How can a helical binder cover a surface where greasy side chains lie among polar and charged ones? Burying nonpolar groups pays, but burying a polar group without a partner costs. The target posing this problem is a DUF3842 domain-containing protein from Nitrospirota, possibly one domain of it, and the binder is a 79-residue minibinder. Every structure and every change in binding here is computed, and none is confirmed by measurement.

Target sequence: MRVCVIDGQGGGLGRLLVSGLRSTLGERHNVVALGTTPAAAKAMREAGAWCVRVGQSAIVHTLPTVDVIVGTLNLVLPGAMGGEITPAVAHAILNAKAKKVLLPVNGAHVEIVGTDDCTLHALIARSLAHVARCAGTSCPD

Starting binder: SRYRRRVAELEQRIEERFERAERVRNPREQERFLGEAEALLAELEAVAAEAPDREEYEILARLIRGTLRDVRRELRAAA

Each round makes substitutions in the working design, the best binder so far, and is judged against it.

Round 1. True or false: Glu11His, Glu15Tyr and Ile59Val would cost the binder some of its binding.

Prediction: True, binding is lost. In the starting binder, Glu11 on helix 1 hydrogen-bonds to target Thr119, and Glu15 only grazes the target. Ile59 on helix 3 rests against target Thr24, Ala125, Leu128 and Ala129. The variant finds no reliable placement, so its contacts are unknown and no single substitution can be blamed.

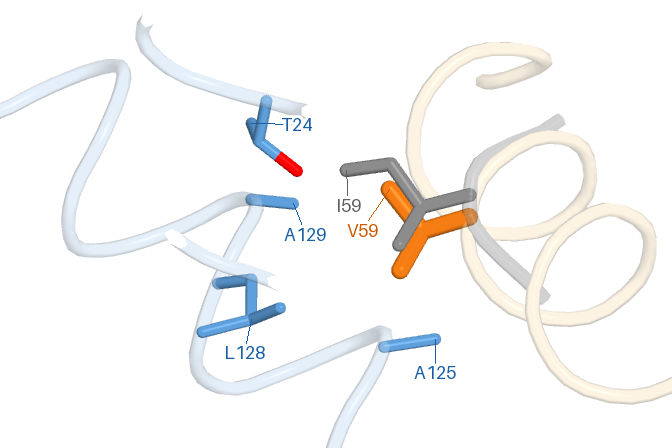
Ile59Val overlaid on the earlier pose near target Thr24, Ala125, Leu128 and Ala129, with the old side chain gray, the new one orange and target residues blue. Here and below, any dashes link polar atoms that lie close in one sampled model; the text counts only contacts that most of the models share.

Round 2. Should I prioritize a binder with Arg2Ser, Ile59Thr and Thr67Leu?

Prediction: No, deprioritize it; binding falls. Binder Arg2 has no lasting contact to lose. However, threonine at 59 brings a hydroxyl to a mostly nonpolar patch, and leucine cannot make Thr67's hydrogen bond to target His121. Either could matter, but the modelled complex is too uncertain to tell.

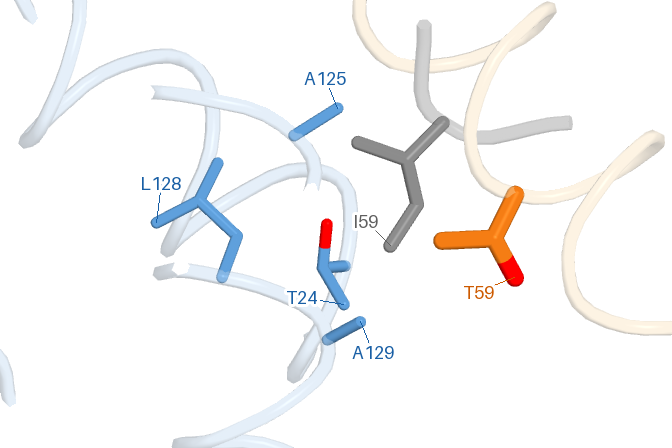
Ile59Thr with target Thr24, Ala125, Leu128 and Ala129.

Round 3. How do Leu60Val and Thr67Leu alter the interaction with the target?

Prediction: The interaction is diminished. Both positions lie on binder helix 3 and meet target His121, with Leu60 also reaching Ala125. No dependable pose emerges. Shortening one side chain and removing the other's hydroxyl may loosen the hold on that histidine.

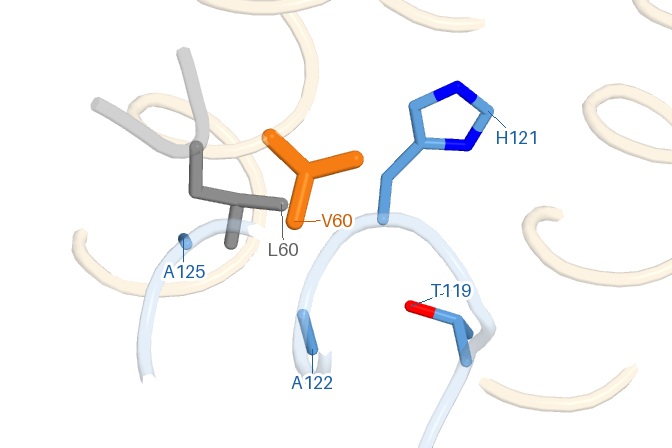
Leu60Val with target Thr119, His121, Ala122 and Ala125.

Round 4. Would Ile59His make the binder better?

Prediction: Probably not; it looks worse. This substitution comes alone, so position 59 itself matters. The variant cannot be placed with confidence, plausibly because a flat, polar ring suits the patch around target Ala125 and Leu128 less well than a branched hydrocarbon does.

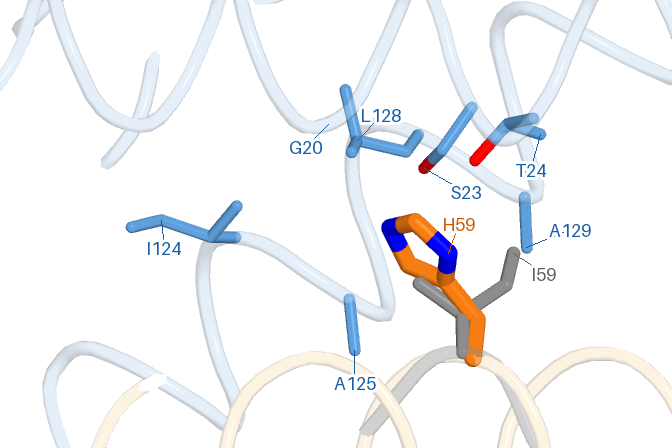
Ile59His overlaid on the earlier pose near target Thr24, Ala125, Leu128 and Ala129.

Round 5. True or false: Glu11Asp and Ile64Leu would weaken binding.

Prediction: False; the binder gains a great deal. Binder Asp11 keeps the hydrogen bond and packing with target Thr119, using a shorter, less flexible side chain. On helix 3, Leu64 settles against target His121, which Ile64 only brushes, perhaps because leucine branches farther from the backbone. The pair shares the credit, and both enter the working design.

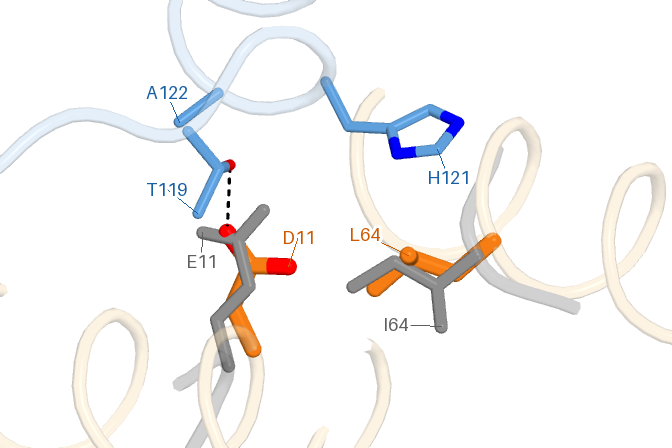
Glu11Asp and Ile64Leu with target Thr119, His121 and Ala122.

Round 6. Is a binder with Ile59Val, Leu60Val and Thr67Leu worth prioritizing?

Prediction: No; binding falls. Binder Val59 retains target Ala125 but lets go of Thr24, Leu128 and Ala129. Val60 still meets target His121, while Leu67 loses the hydrogen bond and scarcely reaches it. Binder Glu56 and Leu63 also stop packing against target Ala125. Asp11 and Glu15 gain contacts with His121, apparently too little to make up for the looser helix 3.

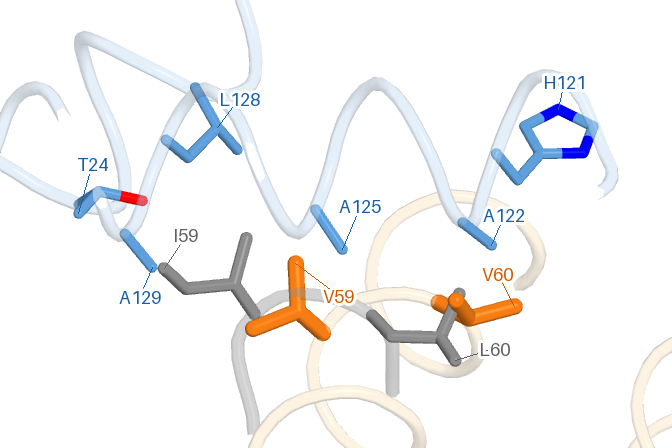
Ile59Val and Leu60Val with target Thr24, His121, Ala125, Leu128 and Ala129.

Round 7. What do Glu55Ile, Ile59Val and Leu60Lys do to the interaction?

Prediction: It is greatly diminished. Binder Glu55, on helix 3, has only glancing contacts to give up. The other substitutions shrink the side chain facing target Leu128 and put a charge where Leu60 packs against target His121. These are plausible costs, though there is no trustworthy pose to check them in.

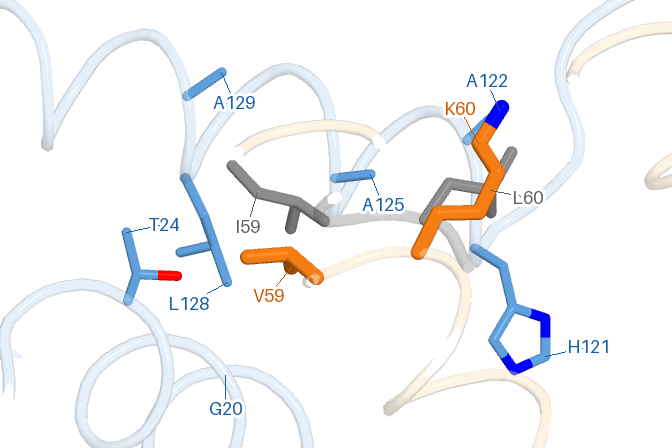
Ile59Val and Leu60Lys with target Thr24, His121, Ala125 and Leu128.

Round 8. Would Glu15Met and Glu56Arg improve the binder?

Prediction: Probably not; it looks far worse. In the working design, Glu15 hydrogen-bonds to target His121, and Glu56 on helix 3 forms a salt bridge with target Arg126. The variant has no convincing pose. Arginine facing arginine would turn attraction into repulsion, a likely cause, although the methionine may contribute.

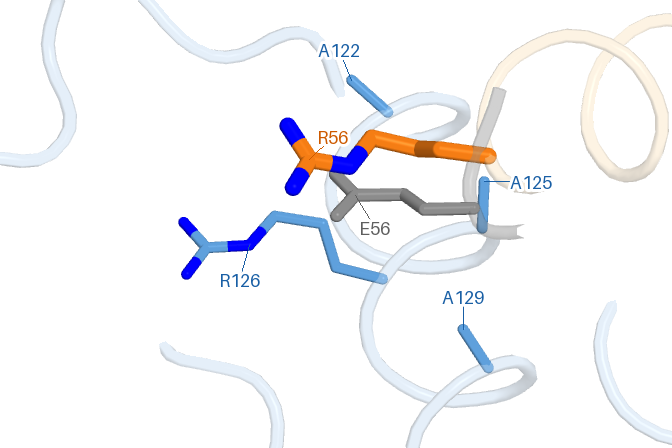
Glu56Arg with target Ala122, Ala125, Arg126 and Ala129.

Round 9. True or false: Arg62Met would cost the binder some binding.

Prediction: False; binding stays about the same. Binder Arg62, on helix 3, skims target Ser23 and Thr24, and methionine packs against Ser23. An added contact at this polar edge seems to be worth little. The working design keeps Arg62.

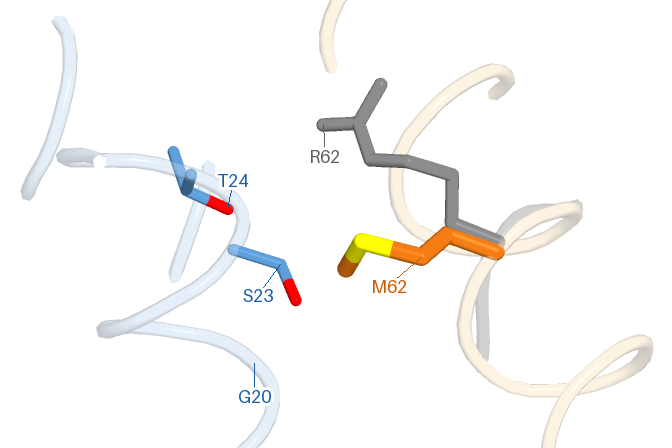
Arg62Met with target Gly20, Ser23 and Thr24.

Round 10. Should Glu55Trp with Leu60Glu be high on my list to make?

Prediction: No, move it down; binding falls. Binder Trp55 spreads over target Thr24, Ala129, Cys139 and Pro140, and Glu60 lies against target His121, Ala122 and Ala125. Meanwhile, binder Ile59 loses Thr24 and Glu56 loses Ala125. The large ring may crowd its neighbors, and the carboxylate may shed water without finding a partner. More contact need not mean a better fit.

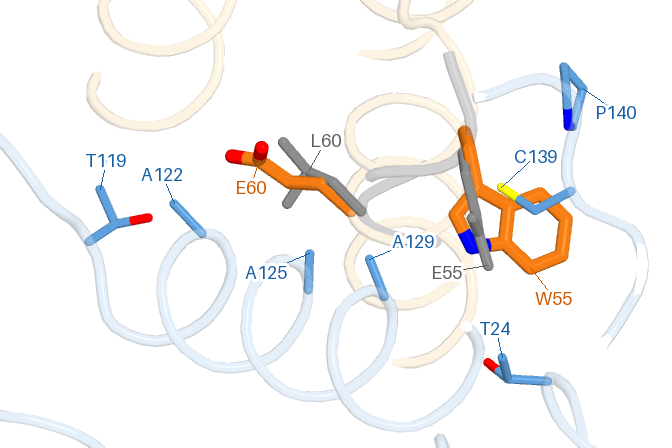
Leu60Glu and Glu55Trp with target Thr24, Ala122, Ala125, Ala129, Cys139 and Pro140.

Round 11. How does the interaction respond to Arg4Trp, Glu56Phe and Leu63Lys?

Prediction: It is sharply diminished. Replacing Arg4 on binder helix 1 removes a positive charge near target Arg126, which might be expected to help. But Phe56 cannot form the salt bridge, and Lys63 puts a charge where leucine on helix 3 covers target Ile124 and Ala125. The pose becomes unreliable, and the effects cannot be separated.

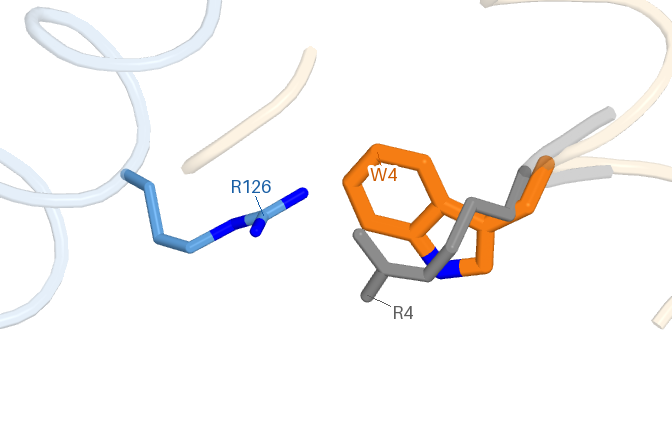
Arg4Trp overlaid on the earlier pose beside target Arg126.

Round 12. Would Glu15Tyr, Glu55Gln and Leu63Ile make a better binder?

Prediction: Probably not; it looks worse. Binder Tyr15 trades the hydrogen bond to target His121 for packing on Thr119, and Gln55 stays at the fringe. Ile63 keeps target Ile124 and Ala125 and adds His121. These contacts do not clearly explain the decline.

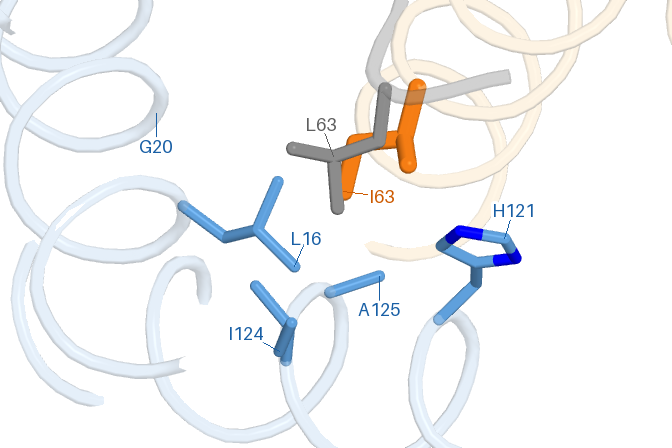
Leu63Ile with target Leu16, His121, Ile124 and Ala125.

Round 13. True or false: Glu15Ala would reduce binding.

Prediction: False; it gains binding. Binder Ala15 gives up the hydrogen bond to target His121 and only just reaches Thr119, so the contacts offer no explanation. Alanine favors helices and takes little room, which may help helix 1 settle beside the target. Ala15 joins the working design.

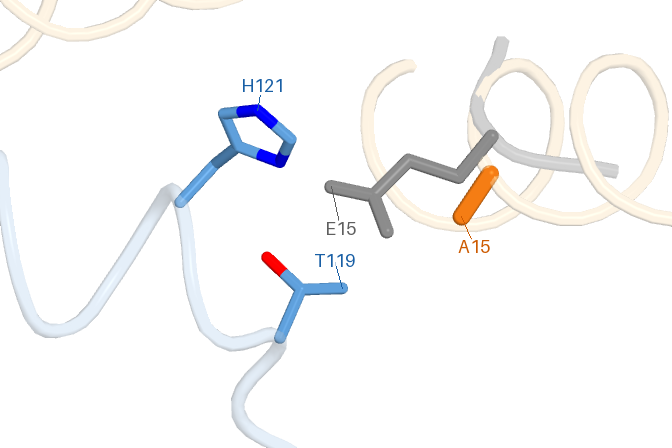
Glu15Ala with target Thr119 and His121.

Round 14. Should I prioritize Asp11His, Glu56Gln and Leu60Gln together?

Prediction: No; binding falls steeply. The binder loses the carboxylate that bonds to target Thr119, the charge that pairs with target Arg126, and a nonpolar side chain over target His121 and Ala125. With no credible pose for the variant, any of these could be responsible.

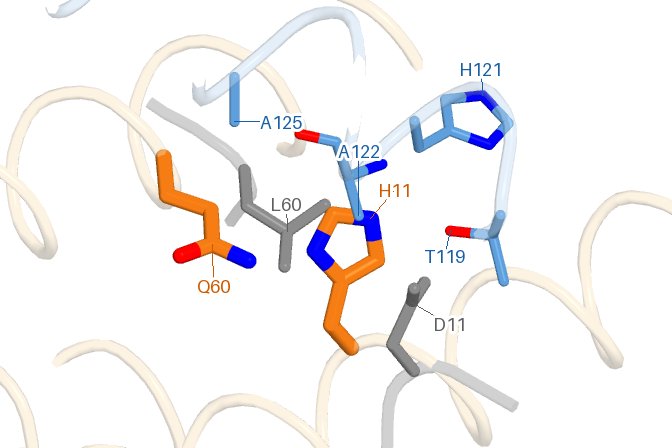
Asp11His and Leu60Gln with target Thr119, His121, Ala122 and Ala125.

Round 15. How do Ala8Ser, Gln12His and Glu55Val change the interaction?

Prediction: The interaction is enhanced. On binder helix 1, Ser8 comes within light reach of target Asp117. His12 preserves Gln12's hydrogen bond to the Asp117 backbone and adds packing against target Thr119. Binder Val55 rests on target Ala129 and Cys139, where Glu55 makes little contact. The gain may come from extending the interface at both edges, though no substitution is tested alone. All three are carried forward.

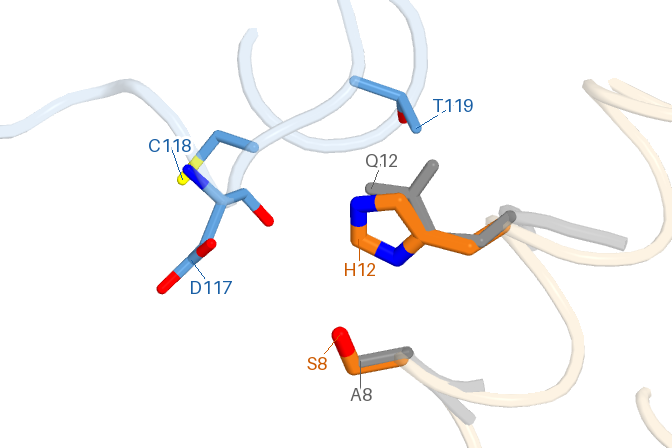
Gln12His and Ala8Ser with target Asp117, Cys118 and Thr119.

Round 16. Would Ile59Gln and Leu60Trp make the binder better?

Prediction: Probably not; it looks much worse. Binder Gln59 hydrogen-bonds to target Ser23 and Thr24 and keeps Ala125 and Leu128, but loses Ala129 and Cys139. Trp60 extends from target His121 onto Ala122 and Ala125, and the binder shifts position. The new bonds and bulk seem a poor exchange for the earlier nonpolar fit.

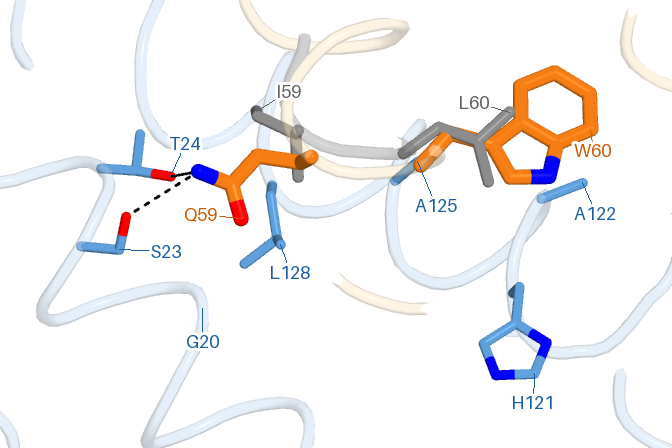
Ile59Gln and Leu60Trp with target Ser23, Thr24, His121, Ala122, Ala125 and Leu128.

The best design overall comes from round 15 and carries Ala8Ser, Glu11Asp, Gln12His, Glu15Ala, Glu55Val and Ile64Leu. It is predicted to bind far better than the start, with a confidently modelled interface.

Final binder: SRYRRRVSELDHRIAERFERAERVRNPREQERFLGEAEALLAELEAVAAEAPDRVEYEILARLLRGTLRDVRRELRAAA

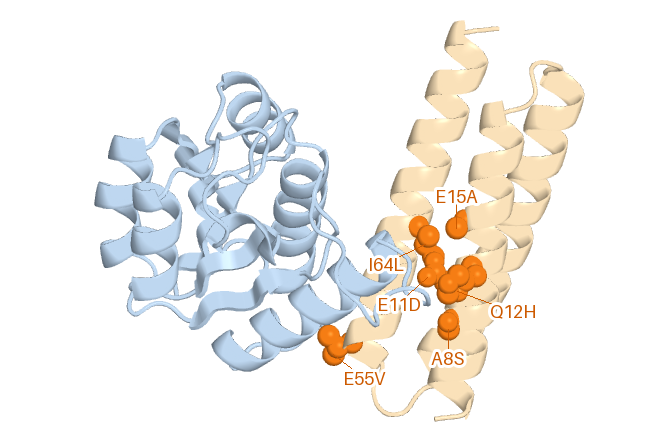
The whole final complex, with the target pale blue, the binder pale orange and the side chains that differ from the start as orange spheres.

What does this target want from a binder? The predictions favor medium-sized nonpolar side chains along binder helix 3. Ile59 covers target Thr24, Ala125, Leu128, Ala129 and Cys139, with Val55 alongside. Leu63 covers target Ile124 and Ala125, while Leu60 and Leu64 meet target His121.

Around that core, the predictions favor a few well-placed polar groups: binder Glu56 for target Arg126, Thr67 for target His121, Asp11 for target Thr119, and His12 for the target's Asp117 backbone. Binder position 15 does best with a small alanine.

They disfavor making binder position 59 smaller or polar, putting charge or bulk at 60, putting charge at 63, and removing the acid at 56 or the hydroxyl at 67. Only Ile59His and Glu15Ala isolate these preferences; the rest are inferred from modelled contacts and combined substitutions.